The target was the Phage-Barnase-EndoU-ColicinE5/D-RelE like nuclease 3 domain-containing protein from Paenibacillaceae.

Target sequence: MPEKIGIIKTKEIQHLGLTVPVGTPIFIGDQNREHMRDQHPEDYRNYGHYLNEIIAQPDYVAKHPKDGSIQYIKEYGSPEDRVLVAVRMTAKGTFFARTLFVMSKEKWTSYSENEYLFPYI

Starting minibinder sequence: MTRAEFVEIWRQRAAAKYRKLLAKNGIDASGIDIENMTIDQLQRAIDKLDPLNREIGSFITDEEYEEYEEQ

Structure prediction before any mutation:
């Protein structure tokens, strides 16, 4: 049974040029959580409980250049882990959180250098 | 097909991509036990060579999501 874990908000719509209304719900299902555990088990163990917070109050947003997912990024700790939650729309127009992981330095640097990142505030 | 079988398909696709990236970058694969790398290990290795890659395990198809959520 899917759980509502957030909404799409004004700032990501403006930054990323999204065409959905403010308040469009974001869900997570059991299969999404299983996927996160399978793909990045340590990251999910450490940060999976922060899914709602990362979506609600990210430090950065991005749109993935190849799949168009909305990516919410929040920094934790010192030195910081940059935890990314990827949200993508299904063919039926429903948004699901699909993956959670700590960004590698290489991925962070590439996103920064290609100017995909928008400070959320 | 089981979840475990589906996940093994992702791992095999990731391994194939990693071999192509190693070849493209002129890196000798003979010392790397690619067949026994996990999806997480493969993703981290791919990130070093192609940091804008699609995440391997993020591609449950739209049909799979919709089928699951309609239960």
């Amino acid at each position: 049974m899917p759980e509502k874990i957030g909404i799409i908000k004004t700032k990501e719509i403006q930054h990323l040029g999204l065409t959905v209304p403010v308040g469009t719900p974001i869900f997570i299902g059991d299969q999404n959580r299983e996927h996160m555990r399978d793909q990045h088990p340590e990251d999910y163990r450490n940060y999976g409980h922060y899914l709602n917070e990362i979506i609600a109050q990210p430090d950065y947003v991005a749109k993935h250049p190849k799949d168009g997912s909305i990516q919410y990024i929040k920094e934790y700790g010192s030195p910081e882990d940059r935890v990314l939650v990827a949200v993508r729309m299904t063919a039926k127009g429903t948004f699901f959180a699909r993956t959670l992981f700590v960004m590698s330095k290489e991925k962070w640097t590439s996103y920064s250098e290609n100017e995909y990142l928008f400070p959320y505030i | 097909m089981t979840r475990a079988e589906f996940v093994e398909i992702w791992r095999q696709r990731a391994a194939a991509k990693y071999r192509k990236l190693l070849a493209k970058n002129g890196i000798d694969a003979s010392g790397i036990d690619i067949e026994n790398m996990t999806i997480d290990q493969l993703q981290r290795a791919i990130d070093k060579l192609d940091p804008l890659n699609r995440e391997i395990g993020s591609f449950i198809t739209d049909e799979e999501y919709e089928e699951y959520e309609e239960q």

All structures and binding outcomes described here were computed, and none was measured.

The first variant carried L52I, in the loop between the binder's second and third helices, where L52 rested against target S110, Y111 and Y116. Relative to the starting design, the swap gave a roughly equivalent predicted binder. I52 kept those neighbours, reached target P65 and K66, and hydrogen-bonded to K66 through its backbone. The patch seemed to accept either aliphatic shape, and the starting sequence remained the working design.

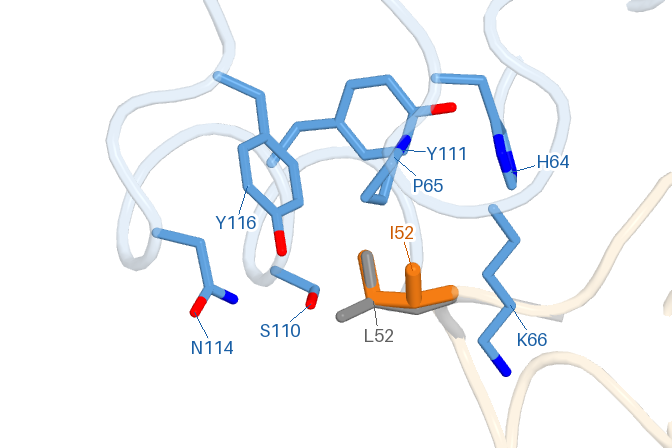
L52I near target P65, K66, S110, Y111 and Y116, with the old side chain in gray, the new one in orange and target residues in blue. The close-ups each come from a single predicted structure, whose polar contacts are dashed; only those that persist from model to model count as bonds in the text.

S58D changed a serine in the same loop that had no lasting contact with the target. With this swap, the modelled complex appeared far more stable. D58 itself only grazed target K66. Elsewhere, binder D40 gained a backbone-to-backbone hydrogen bond with target Q39, and binder D47 and R54 settled against target K107 and H64 respectively, while binder N53 lost its backbone bond to H64. An acid near a lysine may have helped, as may a better-seated loop, but so light a contact did not explain the size of the gain. S58D entered the working design.

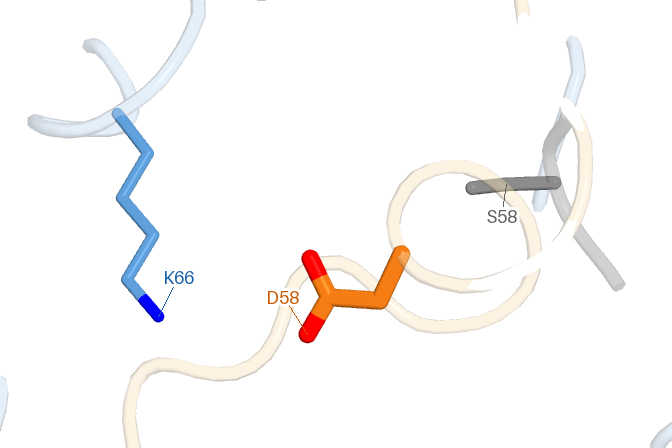
S58D beside target K66, with the old binder laid onto the new pose.

E66D shortened a third-helix glutamate that lay against target T90 and hydrogen-bonded to the backbone of target A91. The predicted interface was far worse than that of the working design. D66 kept the A91 bond and formed salt bridges with target R88 and R98, but left T90, and the bond between binder D40 and target Q39 disappeared. Glutamate's extra methylene probably provided reach and packing that the new charge pairs could not replace.

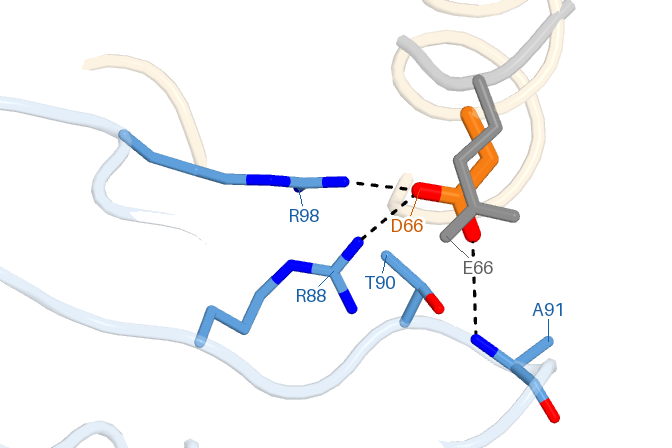
E66D among target R88, T90, A91 and R98.

I56H replaced a loop isoleucine that touched target H35. With histidine there, predicted affinity fell sharply. H56 lay against target T99 instead, and the binder's second helix lost contacts with target Q39, H40 and S104. A flat, polar ring was probably a poor substitute for a branched hydrocarbon beside H35, and I56 stayed.

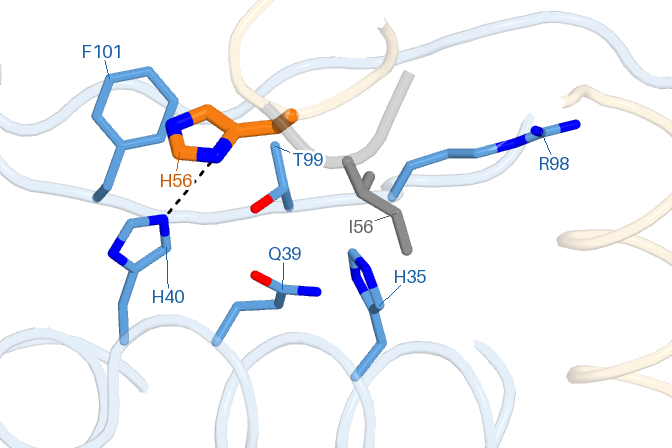
I56H with target H35, Q39, H40, R98, T99 and F101.

E69Q removed a charge near the end of the third helix, where E69 touched target Q31, bonded to it through the backbone and hydrogen-bonded to target N32. The variant was predicted to bind about as well as the working design. Q69 kept the N32 bond but not the Q31 contacts. Binder N53 regained its bond to target H64, while salt bridges to target E34 and D67 lapsed. An amide apparently served N32 as well as an acid, but the swap was not carried forward.

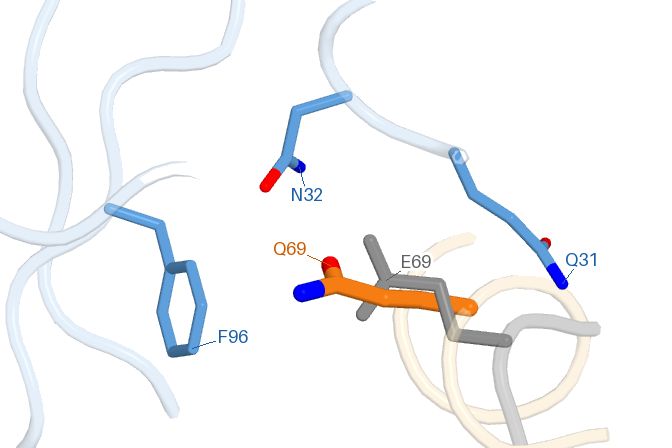
E69Q beside target Q31, N32 and F96.

N53W put tryptophan at a loop position whose backbone hydrogen-bonded to target K107. The computed complex looked much less stable than that of the working design. The backbone bond survived, but binder D47 no longer lay against K107, and binder D40 and E55 lost hydrogen bonds to target Q39. The large indole found no new partner and may have disturbed how the loop and second helix sat.

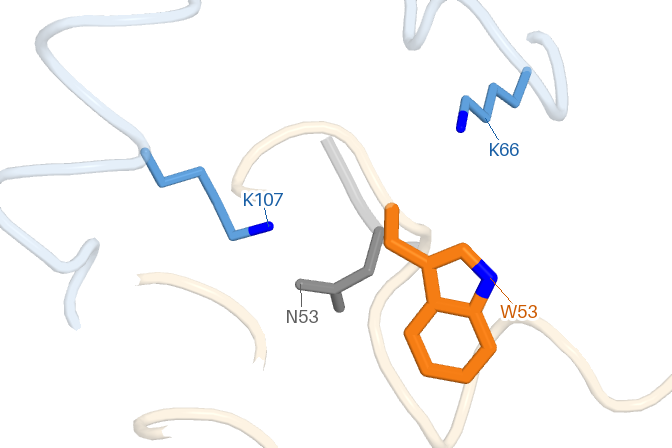
N53W near target K66 and K107.

F6Q altered the first helix, where F6 leaned on target H35. The modelled interface came out worse than the working design's. Q6 found no steady partner, and binder W10 came away from target H35 and Q39. Gains elsewhere, including a salt bridge from binder R44 to target D43, did not compensate. The phenyl ring probably both covered H35 and helped position W10.

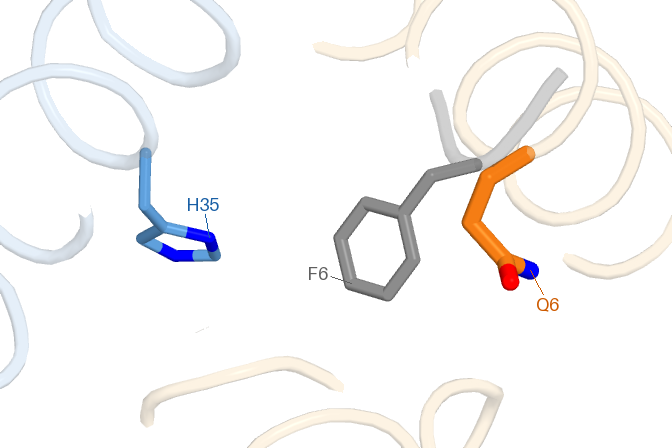
F6Q next to target H35.

E55K reversed a charge in the loop. E55 had hydrogen-bonded to target Q39 and H40, nestled against target Q39, T99 and F101, and formed a salt bridge with target K107. With lysine in its place, expected affinity dropped steeply. The binder could not be placed reliably on the target, so no new contacts could be described. Lysine cannot accept hydrogen bonds as a carboxylate does, which probably mattered here, and it may also have been repelled by K107.

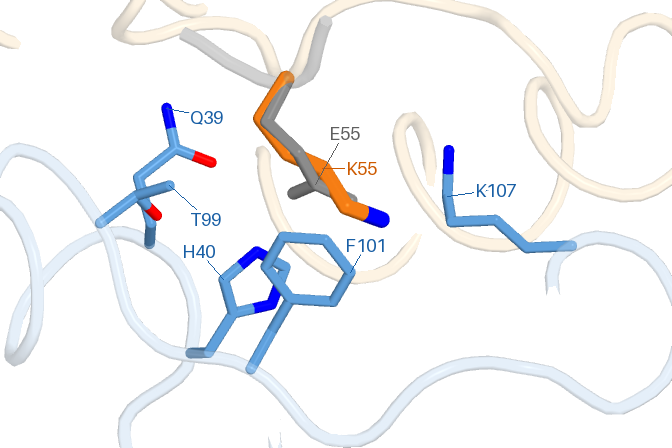
E55K with target Q39, H40, T99, F101 and K107.

Y65R replaced a third-helix tyrosine that hydrogen-bonded to target N32 and lay against target H35 and R98. Compared with the working design, this made a much poorer predicted binder. R65 still touched R98, now bringing positive charges together, and it gave up N32 and H35. Charge repulsion and the missing aromatic ring were both plausible causes, and a new salt bridge from binder D58 to target R88 did not offset the loss.

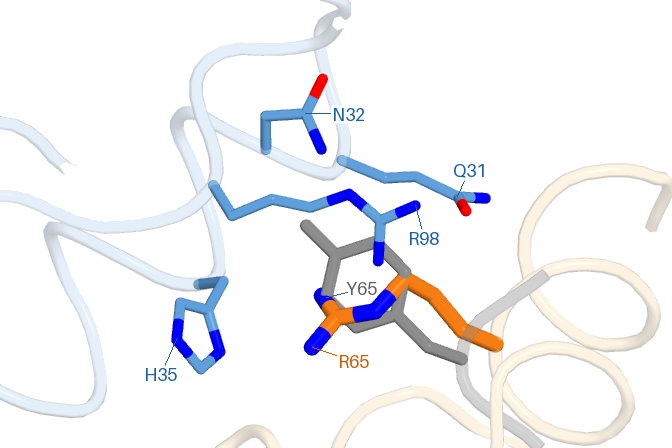
Y65R among target Q31, N32, H35 and R98.

F6S exchanged the first-helix ring on target H35 for serine. The modelled complex appeared far less stable. S6 hydrogen-bonded to target D38, but the binder shifted. Its R3 left target E34 and approached target R37, while its D40 neared target E42, both like-charge pairings. Together with F6Q, this suggested that position 6 needed nonpolar bulk, with the smaller polar residue costing more.

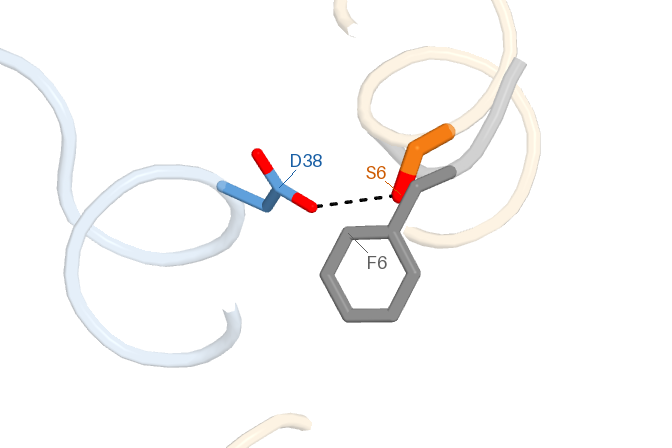
F6S beside target D38, with the old binder superimposed on the new pose.

V7F enlarged the neighbouring first-helix residue, a valine that touched target D38. With phenylalanine there, predicted affinity rose. F7 kept D38 and also reached target H35. Binder Y65 gained a hydrogen bond to H35, binder I56 met target R98, and binder R44 paired with target D43, although some contacts went, including the salt bridge from binder R3 to target E34. The larger ring probably filled out the nonpolar cover around H35. The working design became V7F/S58D.

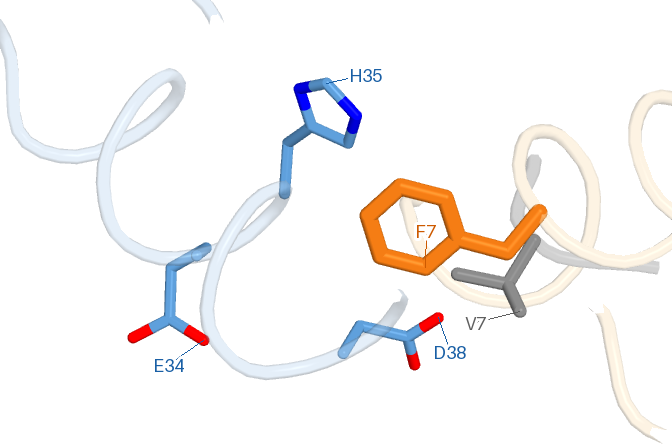
V7F with target E34, H35 and D38.

I56H was then tried on this background, where I56 touched both target H35 and R98. The variant was predicted to be a far weaker binder than the working design. No dependable bound arrangement emerged, leaving no contacts to interpret. A large loss on both backgrounds supported the inference that this site preferred an aliphatic side chain.

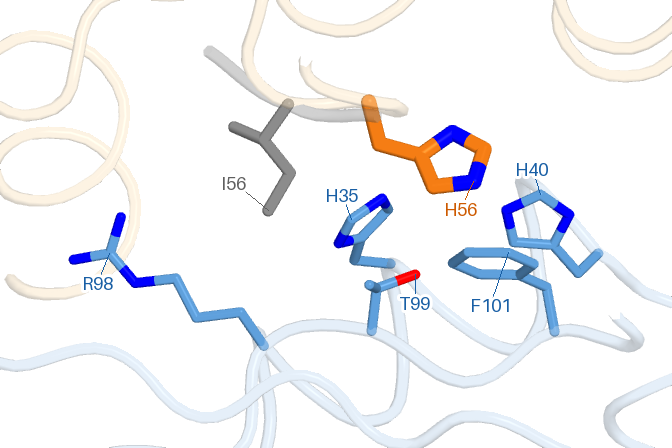
I56H near target H35, H40, R98, T99 and F101.

E55L placed a hydrocarbon where the loop glutamate hydrogen-bonded to target Q39 and H40 and rested on target T99 and F101. Carrying this swap, the computed complex seemed much less stable. L55 touched Q39 and T99 but made no hydrogen bonds, and new salt bridges from binder D58 to target K66 and binder D62 to target R98 did not rescue it. Since lysine and leucine both did badly, the likeliest common cause was loss of the carboxylate and its bonds.

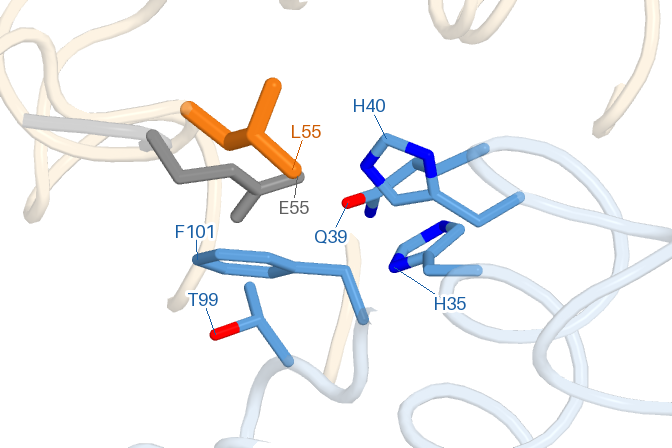
E55L among target H35, Q39, H40, T99 and F101.

L52I was repeated with L52 now lying against target Y111 and Y116 and bonding through its backbone to target H64. The predicted interface was about equal to that of the working design. I52 kept the H64 bond and traded the tyrosines for target K66, while binder I56 and Y65 each lost an interaction with target H35. The position again seemed tolerant of either isomer, and L52 was retained.

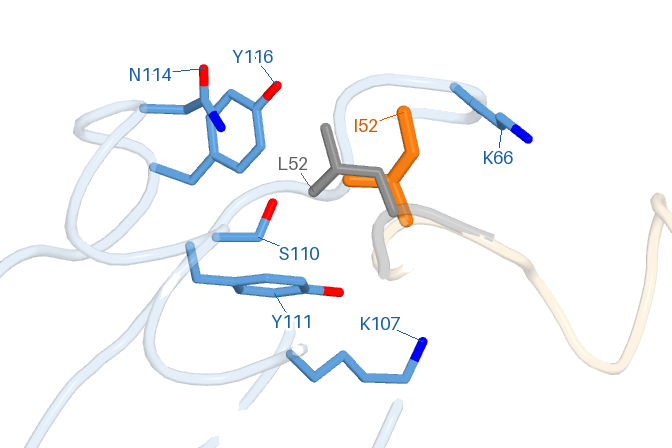
L52I with target K66, K107, S110, Y111, N114 and Y116.

G57F added a side chain to a loop glycine that had no persistent target contact in the working design. Once phenylalanine was in, modelled affinity fell a long way. F57 reached target H35, but binder W10 and I56 both left that histidine, and I56 also left target R98. The new ring seemed to displace existing packing, and the loop may also have needed glycine's backbone freedom.

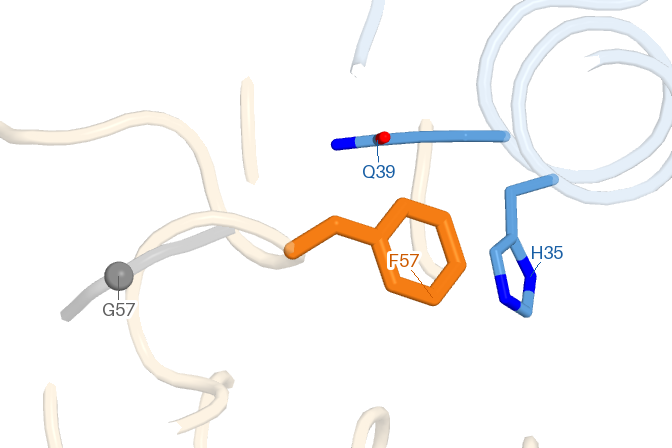
G57F near target H35 and Q39, with the old binder laid onto the new pose.

E66D was tested on V7F/S58D, where E66 still met target T90 and bonded to the backbone of target A91. Against the working design, it gave a far poorer predicted binder. D66 formed a salt bridge with target R98 but held neither T90 nor A91, and binder Y68 lost its packing against target H35. As before, the shorter acid apparently turned toward arginine at the expense of the site that glutamate could reach.

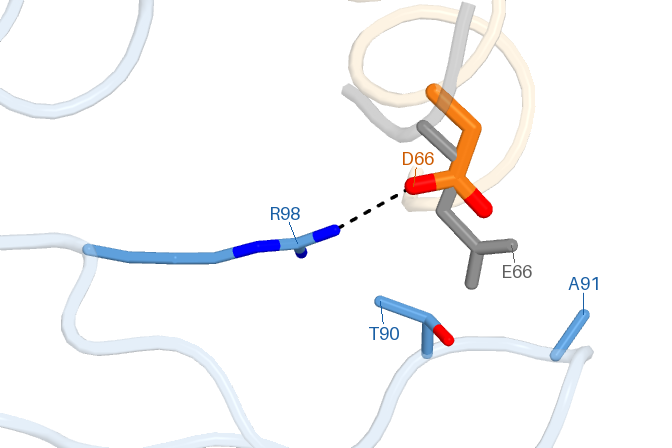
E66D beside target T90, A91 and R98.

The best design overall was V7F/S58D, which had a confidently modelled interface and was predicted to bind far better than the starting design.

Final sequence: MTRAEFFEIWRQRAAAKYRKLLAKNGIDASGIDIENMTIDQLQRAIDKLDPLNREIGDFITDEEYEEYEEQ

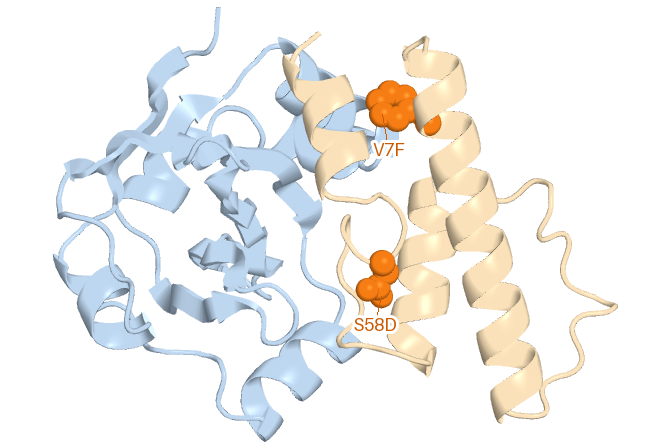
The whole final complex, with the target in pale blue, the binder in pale orange and the V7F/S58D side chains as orange spheres.

The predictions favored a binder that surrounded target H35 with aromatic and aliphatic side chains: F7 and W10 from the first helix, I56 from the loop, and Y65 and Y68 from the third helix, with F6 probably in support. They also favored particular acids on the binder: E55 to bond with target Q39 and H40, the full length of E66 to reach target T90 and A91, and D58 near target K66, though its large benefit remained poorly explained. Binder R44, D47 and D62 paired with target D43, K107 and R88 respectively, but were never varied. Binder position 52 accepted leucine or isoleucine, and position 69 glutamate or glutamine.

The predictions went against polar replacements at binder positions 6 and 56, large aromatic rings at 53 and 57, lysine or leucine at 55, arginine at 65 and aspartate at 66. New salt bridges alone were a poor guide to predicted affinity, and an added ring on target H35 was favored where it joined the existing packing without displacing it.